# Editing a minibinder against an archaeal SAM-dependent methyltransferase

The target is a SAM-dependent methyltransferase from Archaea, or possibly one domain of it: MISITYNVNCYRELLNNTIKENDTVIEIGPHTGKYMKNYIKRTCLTVAVDKAVQSENSIKNLKTKNNFKNLKFIRGDARSFETVKKVLDEVKKCDVLCVDMGGGRYPDTVFKVWAVWSGIFKPRDSIIRNRGLGEFIQRARVKDISITRKFDDSGWMETYGRSIPYKLKKQMDEFEFWVDVE

The starting binder is: SDLDGMTNKELRREVKRLAKELRKRVKKSPNKEDADQAFAILRHIKQQAKAAREAKQFIEMINFLRKKIIEFS

Predicted structure:
């Protein structure tokens, strides 16, 4: 399931209710991360990702203070391949992907980070904290009755880069989908 | 390393070559889950290579792609 929220208490309740026993969790943008203490012990592994030194310091203190051996912190920009690679070294797949970047100011960035990470790590559930995405979903209507494709209620978007039917996909696979050369 | 002394243009060209090679191997892979993950990573690398400005960014992509090509041998 893909869940979108903005209110901090809603986000924390949703995290606590979604994360199951022995889940692998990736949390992007936890900032201080103090709310994570409510769920870490029941996880198999929790990977926290943030570019801020303040987040690193806070989460390392949280780990030490509570003896959370199953909490790992990766300092990095979630938009960067380097950060994705560092997380791939720890996990192949997650059960829950959480994205809380920029406090709701940058819905385009948040959507792109979520789309990339969920496509790679294939979560059961995704939780996104972003006001702009919440506004978009509340206001948007699908007005095209020709869209009949049924999507699984997973935490990832199947059509990211693959909106083409399987037959046409075979033809596209014969083309060089390539990094552009400037 | 064999990448020492390469320009950013040369390194970006090597990323392109390796990504093409990996795509060919992934397309023939019988393991659908591993193939789907590799395609998702290749999409991300395509975008990152366009934005990358430092040799170390290209070298990280090259090293990752070399490792993945071996895994899909």
């Amino acid at each position: 399931m893909i869940s979108i929220t903005y209110n901090v208490n809603c986000y924390r309740e949703l995290l606590n209710n979604t994360i199951k026993e022995n889940d692998t969790v990736i949390e992007i943008g936890p900032h201080t991360g103090k709310y994570m203490k409510n769920y870490i012990k029941r996880t198999c592994l929790t990977v926290a990702v943030d570019k801020a030194v303040q987040s690193e310091n806070s989460i390392k203190n949280l780990k030490t203070k509570n003896n959370f051996k199953n909490l790992k912190f990766i300092r990095g920009d979630a938009r960067s391949f380097e950060t994705v690679k560092k997380v791939l070294d720890e996990v192949k797949k997650c059960d829950v992907l959480c994205v809380d970047m920029g406090g709701g100011r940058y819905p385009d960035t948040v959507f792109k980070v979520w789309a990339v990470w969920s496509g790679i790590f294939k979560p059961r559930d995704s939780i996104i904290r972003n006001r702009g995405l919440g506004e978009f979903i509340q206001r948007a209507r699908v007005k095209d009755i020709s869209i009949t494709r049924k999507f699984d209620d997973s935490g990832w978007m199947e059509t990211y880069g693959r909106s083409i039917p399987y037959k046409l996909k075979k033809q596209m696979d014969e083309f060089e989908f390539w990094v552009d050369v400037e | 390393s064999d990448l020492d002394g390469m320009t950013n243009k040369e390194l970006r060209r090597e990323v392109k070559r390796l990504a093409k090679e990996l795509r060919k191997r992934v397309k023939k892979s019988p393991n659908k889950e591993d193939a789907d993950q590799a395609f998702a990573i290749l999409r991300h690398i395509k975008q990152q290579a366009k934005a990358a400005r430092e040799a170390k960014q290209f070298i990280e992509m090259i090293n990752f792609l070399r490792k993945k090509i071996i895994e899909f041998s």

Every structure and binding outcome here comes from computation, and none has been measured.

(1) The first edit is A51I, on the binder's second helix, where A51 has no stable contact with the target. The predicted effect on the binder's hold is a tighter grip. I51 makes no stable contact either, but the binder shifts: its R43 gains a salt bridge to target E158, and its K46 leaves target W178. The benefit is probably indirect. A51I is carried forward.

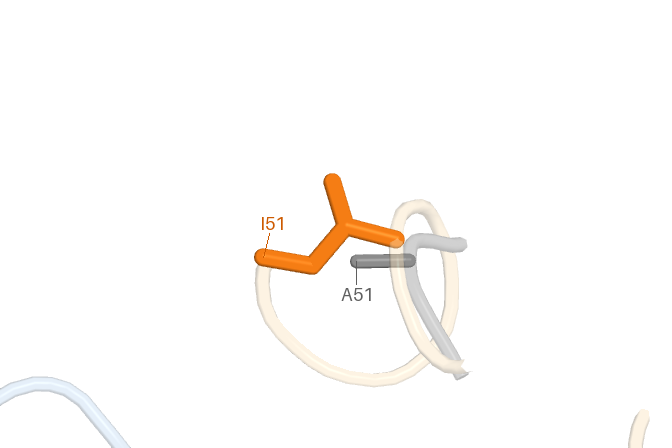
A51I, with no target residue near enough to draw; close-ups show the old side chain in gray, the new one in orange and target residues in blue. In every panel, a dashed line is a polar contact in that particular model; the text goes by what most predictions agree on, which may be fewer bonds.

(2) R23Y replaces an arginine on the first helix that has no lasting target contact in the best design so far. Bearing this substitution, the binder is predicted to bind with about the same strength. It moves somewhat, but Y23 finds no steady partner, which may explain why trading a charge for a ring matters so little. R23 stays.

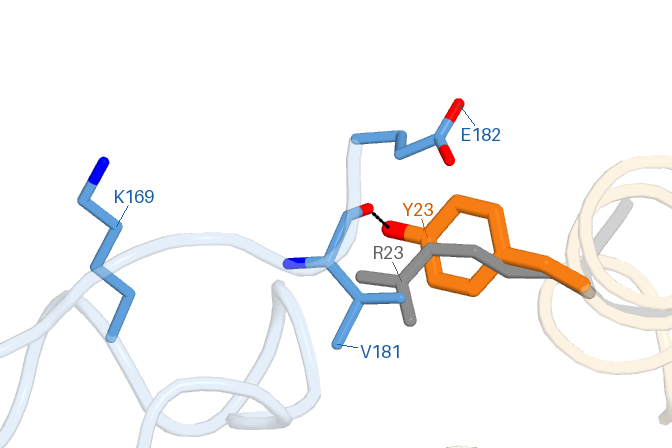
R23Y, with target K169, V181 and E182.

(3) Q37M alters a second-helix glutamine that hydrogen-bonds to the backbone of target K92 and I120 and rests against I120. If we introduce it, we see much looser predicted binding. The mutant cannot be placed reliably on the target, so there are no new contacts to read. Methionine is similar in size but lacks the amide, making the loss of those hydrogen bonds a likely cause. Q37 stays.

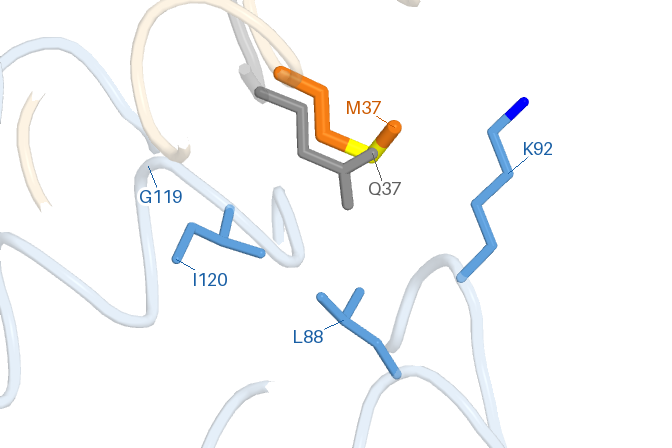
Q37M, with target L88, K92, G119 and I120.

(4) H44F changes a second-helix histidine that lies against target F81, V84 and V116. Taken alone, this mutant is predicted to bind more tightly than the best design so far. F44 keeps those contacts and adds target S80, while binder F64 now reaches target K85. A nonpolar ring plausibly suits this largely hydrophobic patch better than a polar imidazole does. H44F joins A51I.

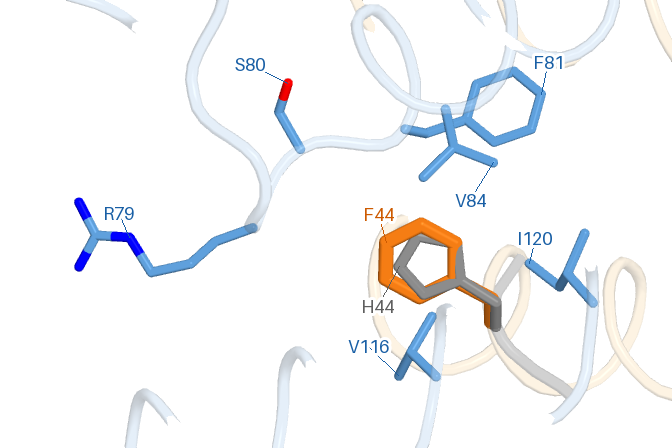
H44F, with target S80, F81, V84 and V116.

(5) One helical turn along, Q48V replaces a glutamine that hydrogen-bonds to the backbone of target R79 and F81 and leans on S80 and F81. Checked in silico, it looks like a large downgrade. The binder adopts a different placement, in which V48 touches only target F81. Valine's short, nonpolar side chain cannot make the hydrogen bonds, which probably help to position the helix. Q48 stays.

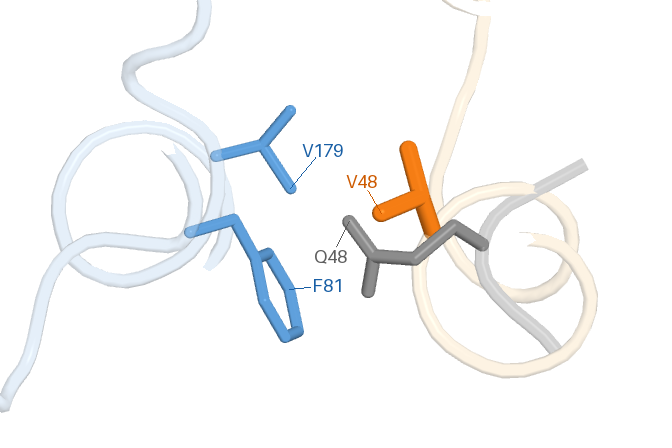
Q48V, with target F81 and V179 and the old binder overlaid on the new pose.

(6) K46E reverses the charge of a second-helix lysine that currently has no stable target contact. As a result, predicted affinity is neither clearly gained nor lost. E46 also lacks a partner, which fits the neutral outcome, although a shift brings binder E60 against target E82. The edit is not kept.

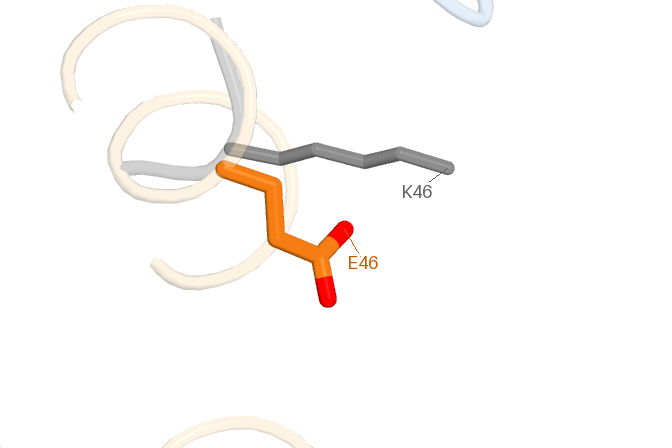
K46E, with the old binder overlaid on the new pose and no target residue near enough to draw.

(7) The next change is K32R+R53K, in the second helix and a loop respectively, where neither original residue steadily touches the target. The modelled hold is about as tight as before. The binder shifts, yet neither new side chain engages the target. Swaps that preserve charge outside the contact surface would be expected to do little. Neither is adopted from this mutant.

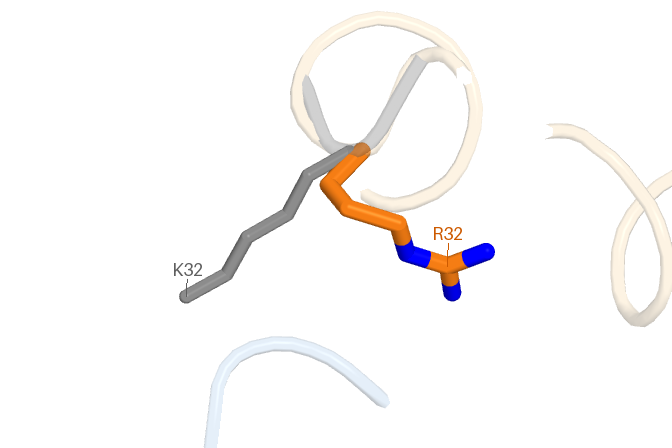
K32R, with the old binder overlaid on the new pose and no target residue within drawing range.

(8) F44Y adds a hydroxyl to the ring that sits against target S80, F81, V84 and V116. Bearing it, the binder is predicted to bind far less strongly. In a shifted pose, Y44 keeps those contacts and even hydrogen-bonds to the backbone of target R79, S80 and F81, so contacts alone do not explain the loss. Perhaps making room for the hydroxyl and stripping away its water costs more than the bonds return. F44 stays.

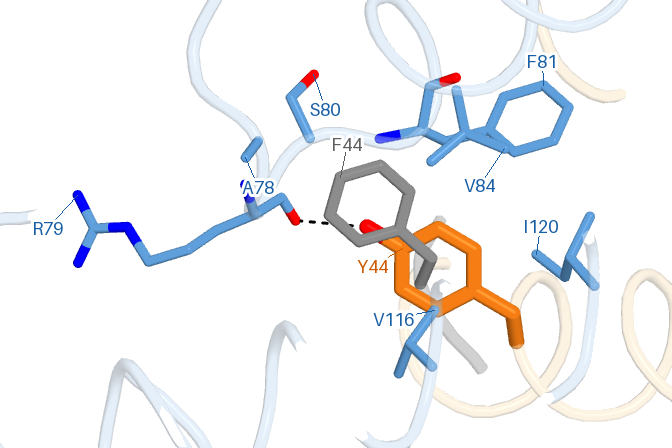
F44Y, with target R79, S80, F81, V84 and V116.

(9) Q37R+R53K changes both the glutamine bonded to the backbone of target K92 and I120 and the loop arginine that has no steady partner. If we introduce the pair, we see much looser binding in the prediction. R37 only grazes target K92, G119, I120 and K122, K53 remains free, and a shift brings binder F44 against target I120. The lost backbone bonds are a plausible cause, though this mutant cannot separate the edits. The pair is dropped.

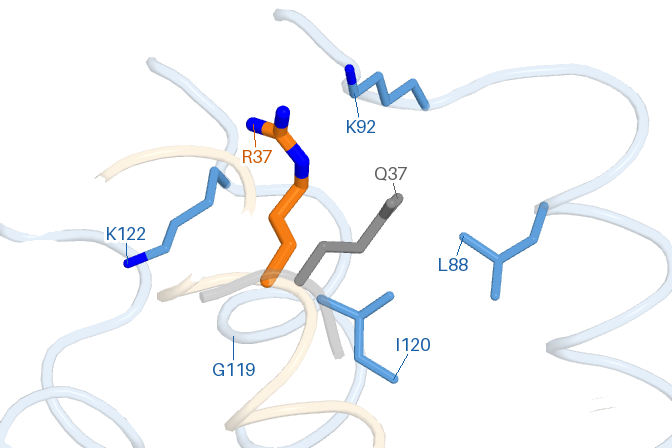
Q37R, with target K92, G119, I120 and K122.

(10) Q37R now comes by itself, replacing the same backbone-bonded glutamine. Taken alone, it is expected to bind far less tightly than the best design so far, so the loss does not require R53K. R37 touches target K92 and I120 and keeps the bond to the I120 backbone, but loses the one to K92. The binder shifts, and its I41 leaves target L88. Arginine's extra length and its positive charge close to target K92 probably both hurt. Q37 stays.

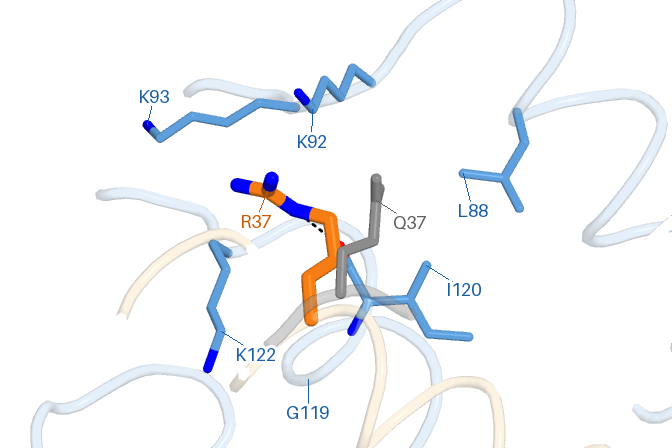
Q37R, with target L88, K92, K93 and I120.

(11) M61F changes a third-helix methionine that rests on target F81. Checked in silico, it looks like a downgrade. F61 still touches that ring, and a shift brings binder E60 against target F81 and E82. The contacts give no clear explanation, but a flexible methionine may fit around target F81 more easily than a rigid ring can. M61 stays.

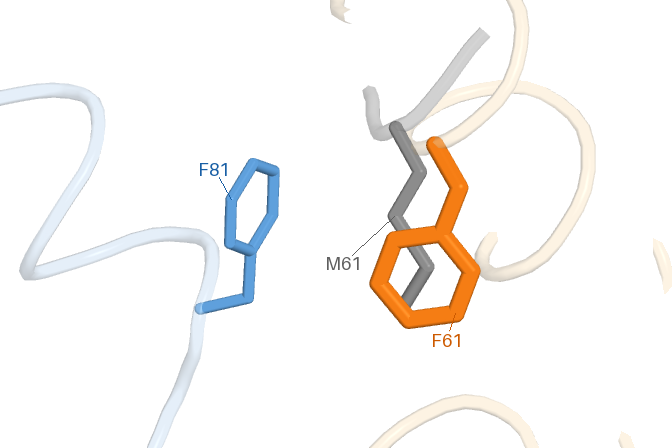
M61F, with target F81.

(12) R43Y+Q48H alters two second-helix residues: R43, which lies against target E158 and forms a salt bridge with it, and Q48, which bonds to the backbone of target R79 and F81. As a result, a great deal of predicted affinity is lost. No trustworthy bound arrangement emerges, so the new contacts are unknown. Disturbing both polar attachments may be responsible, but the blame cannot be divided here. Neither edit is kept.

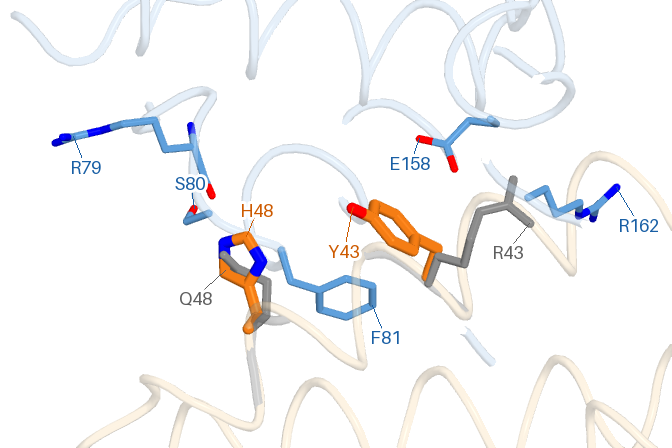
R43Y+Q48H laid onto the earlier design's pose, with target R79, S80, F81, E158 and R162.

(13) The change R53K+E60L pairs the loop swap, at a position with no steady contact, with an edit on the third helix. There E60 forms a salt bridge with target K85 but also sits near the like charge of target E82. The predicted effect is a tighter hold. The binder shifts and L60 settles against target F81 and E82, while K53 stays free. Relieving repulsion and covering more of the target's ring may outweigh the lost salt bridge. That makes E60L the likelier contributor, although it is not tested alone. Both edits are carried forward with A51I+H44F.

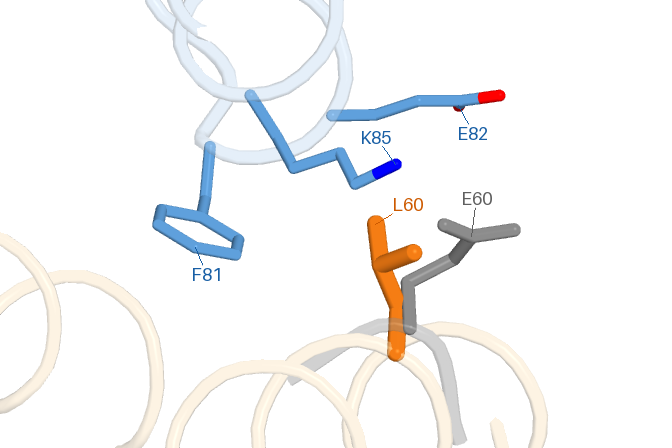
E60L, with target F81, E82 and K85.

(14) K46W replaces a lysine that now lies against target R162, another positive residue. Bearing this substitution, the binder has roughly unchanged predicted strength. In a shifted pose, W46 touches target Q171, M172, F175 and W178 and hydrogen-bonds to the Q171 backbone. Binder F39 and K50 also reach target L168 and W178, respectively. However, binder R43 loses its packing and salt bridge with target E158, so gains and losses may cancel. K46 stays.

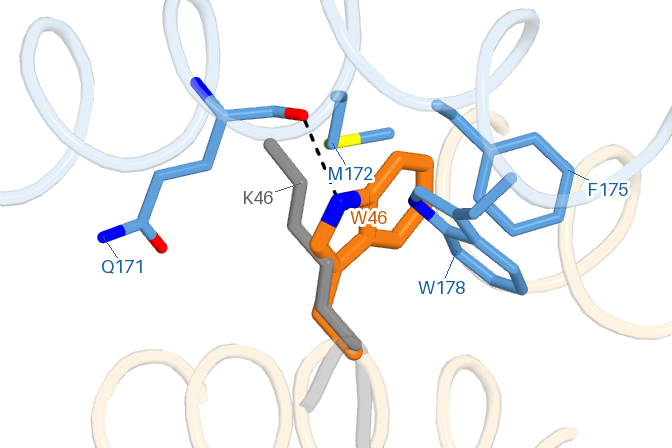
K46W, with target Q171, M172, F175 and W178 and the old binder overlaid on the new pose.

(15) Q48H, now without a partner edit, replaces the glutamine that holds the backbone of target R79 and F81. If we introduce it, we see much looser computed binding. The binder shifts, and H48 merely brushes target R79. Histidine can form hydrogen bonds, but its ring apparently cannot present them where the glutamine amide does. Q48 stays.

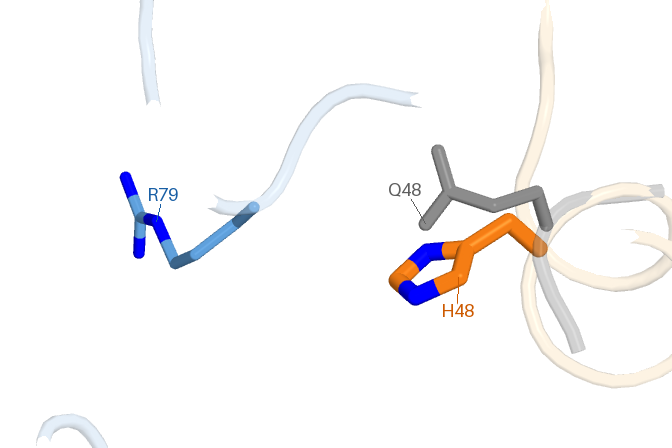
Q48H, with target R79 and the old binder overlaid on the new pose.

(16) Q48M puts a flexible nonpolar chain in place of the same glutamine, with its backbone bonds and its packing against target S80 and F81. Taken alone, this mutant is predicted to bind less tightly than the best design so far. M48 touches target F81 but makes no hydrogen bonds. Its glutamine-like shape may explain why the setback is milder than with valine or histidine. The edit is dropped.

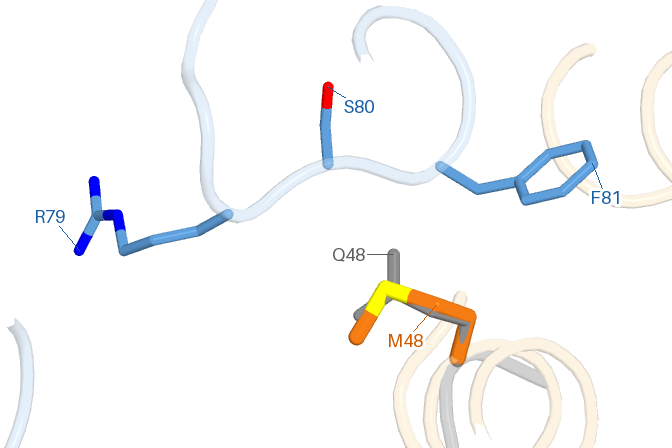
Q48M, with target R79, S80 and F81 and the old binder overlaid on the new pose.

(17) F44I+I45M changes neighbors on the second helix: F44 contacts target S80, F81, V84 and V116, and I45 contacts target F81. Checked in silico, the pair looks like a large downgrade. The binder shifts, I44 retains only target F81 and V116, and M45 still touches target F81. Isoleucine may underfill the space the ring occupies, though I45M could also contribute. Neither is kept.

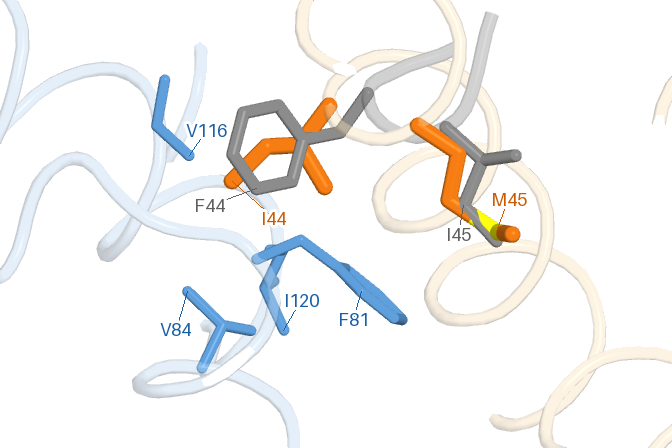
F44I+I45M, with target F81, V84, V116 and I120 and the old binder overlaid on the new pose.

(18) A40Y enlarges a second-helix alanine that sits against target G119 and I120. As a result, modelled affinity is neither appreciably gained nor lost. Y40 keeps those partners, adds target K122, G155, E158 and T159, and hydrogen-bonds to the G155 backbone. A shift also brings binder F39 onto target F175. The contacts do not explain why this broader footprint brings no benefit. A40 stays.

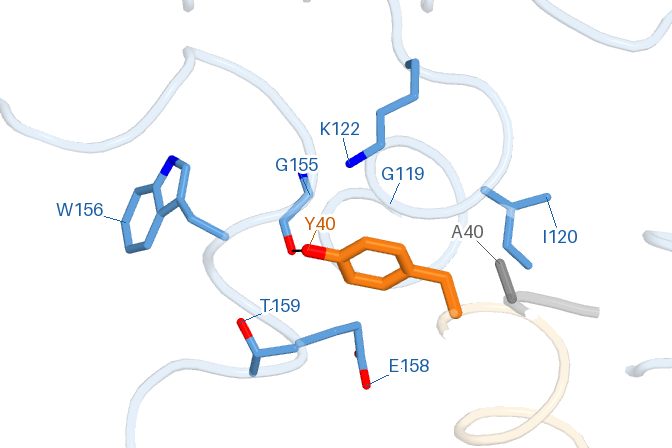
A40Y, with target G119, I120, K122, G155, E158 and T159.

The best design overall is mutant 13, which carries H44F+A51I+R53K+E60L. It is predicted to bind far better than the starting binder, and its interface is modelled with confidence.

Its sequence is: SDLDGMTNKELRREVKRLAKELRKRVKKSPNKEDADQAFAILRFIKQQAKIAKEAKQFILMINFLRKKIIEFS

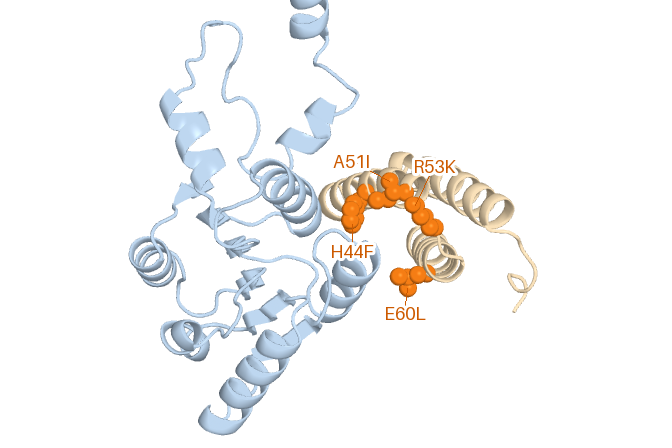
The whole final complex, with the target in pale blue, the binder in pale orange and side chains that differ from the start as orange spheres.

The predictions favor a binder that covers the target's hydrophobic patch of F81, V84, L88, V116 and I120 with well-fitted nonpolar side chains. Binder position 44 does best with phenylalanine, ahead of histidine and far ahead of tyrosine. Binder I45, L60, M61 and F64 surround target F81, while binder A40 and I41 cover target I120. Isoleucine at binder position 51 is also favored, apparently indirectly.

Around that patch, the predictions favor glutamine at binder positions 37 and 48, where the amides bond to the target's backbone and every replacement tried does worse. In the final model, binder D34 and R43 add salt bridges to target K92 and E158, and binder Q47 hydrogen-bonds to target K112, though none of these is tested alone.

The binder edits to avoid, by these predictions, are replacing either glutamine, adding a hydroxyl to F44, making F44I+I45M, and putting phenylalanine at 61. An acidic side chain beside target E82 is probably also best avoided. Large aromatics at binder positions 40 and 46 are tolerated, but their added contacts bring no clear gain in predicted binding.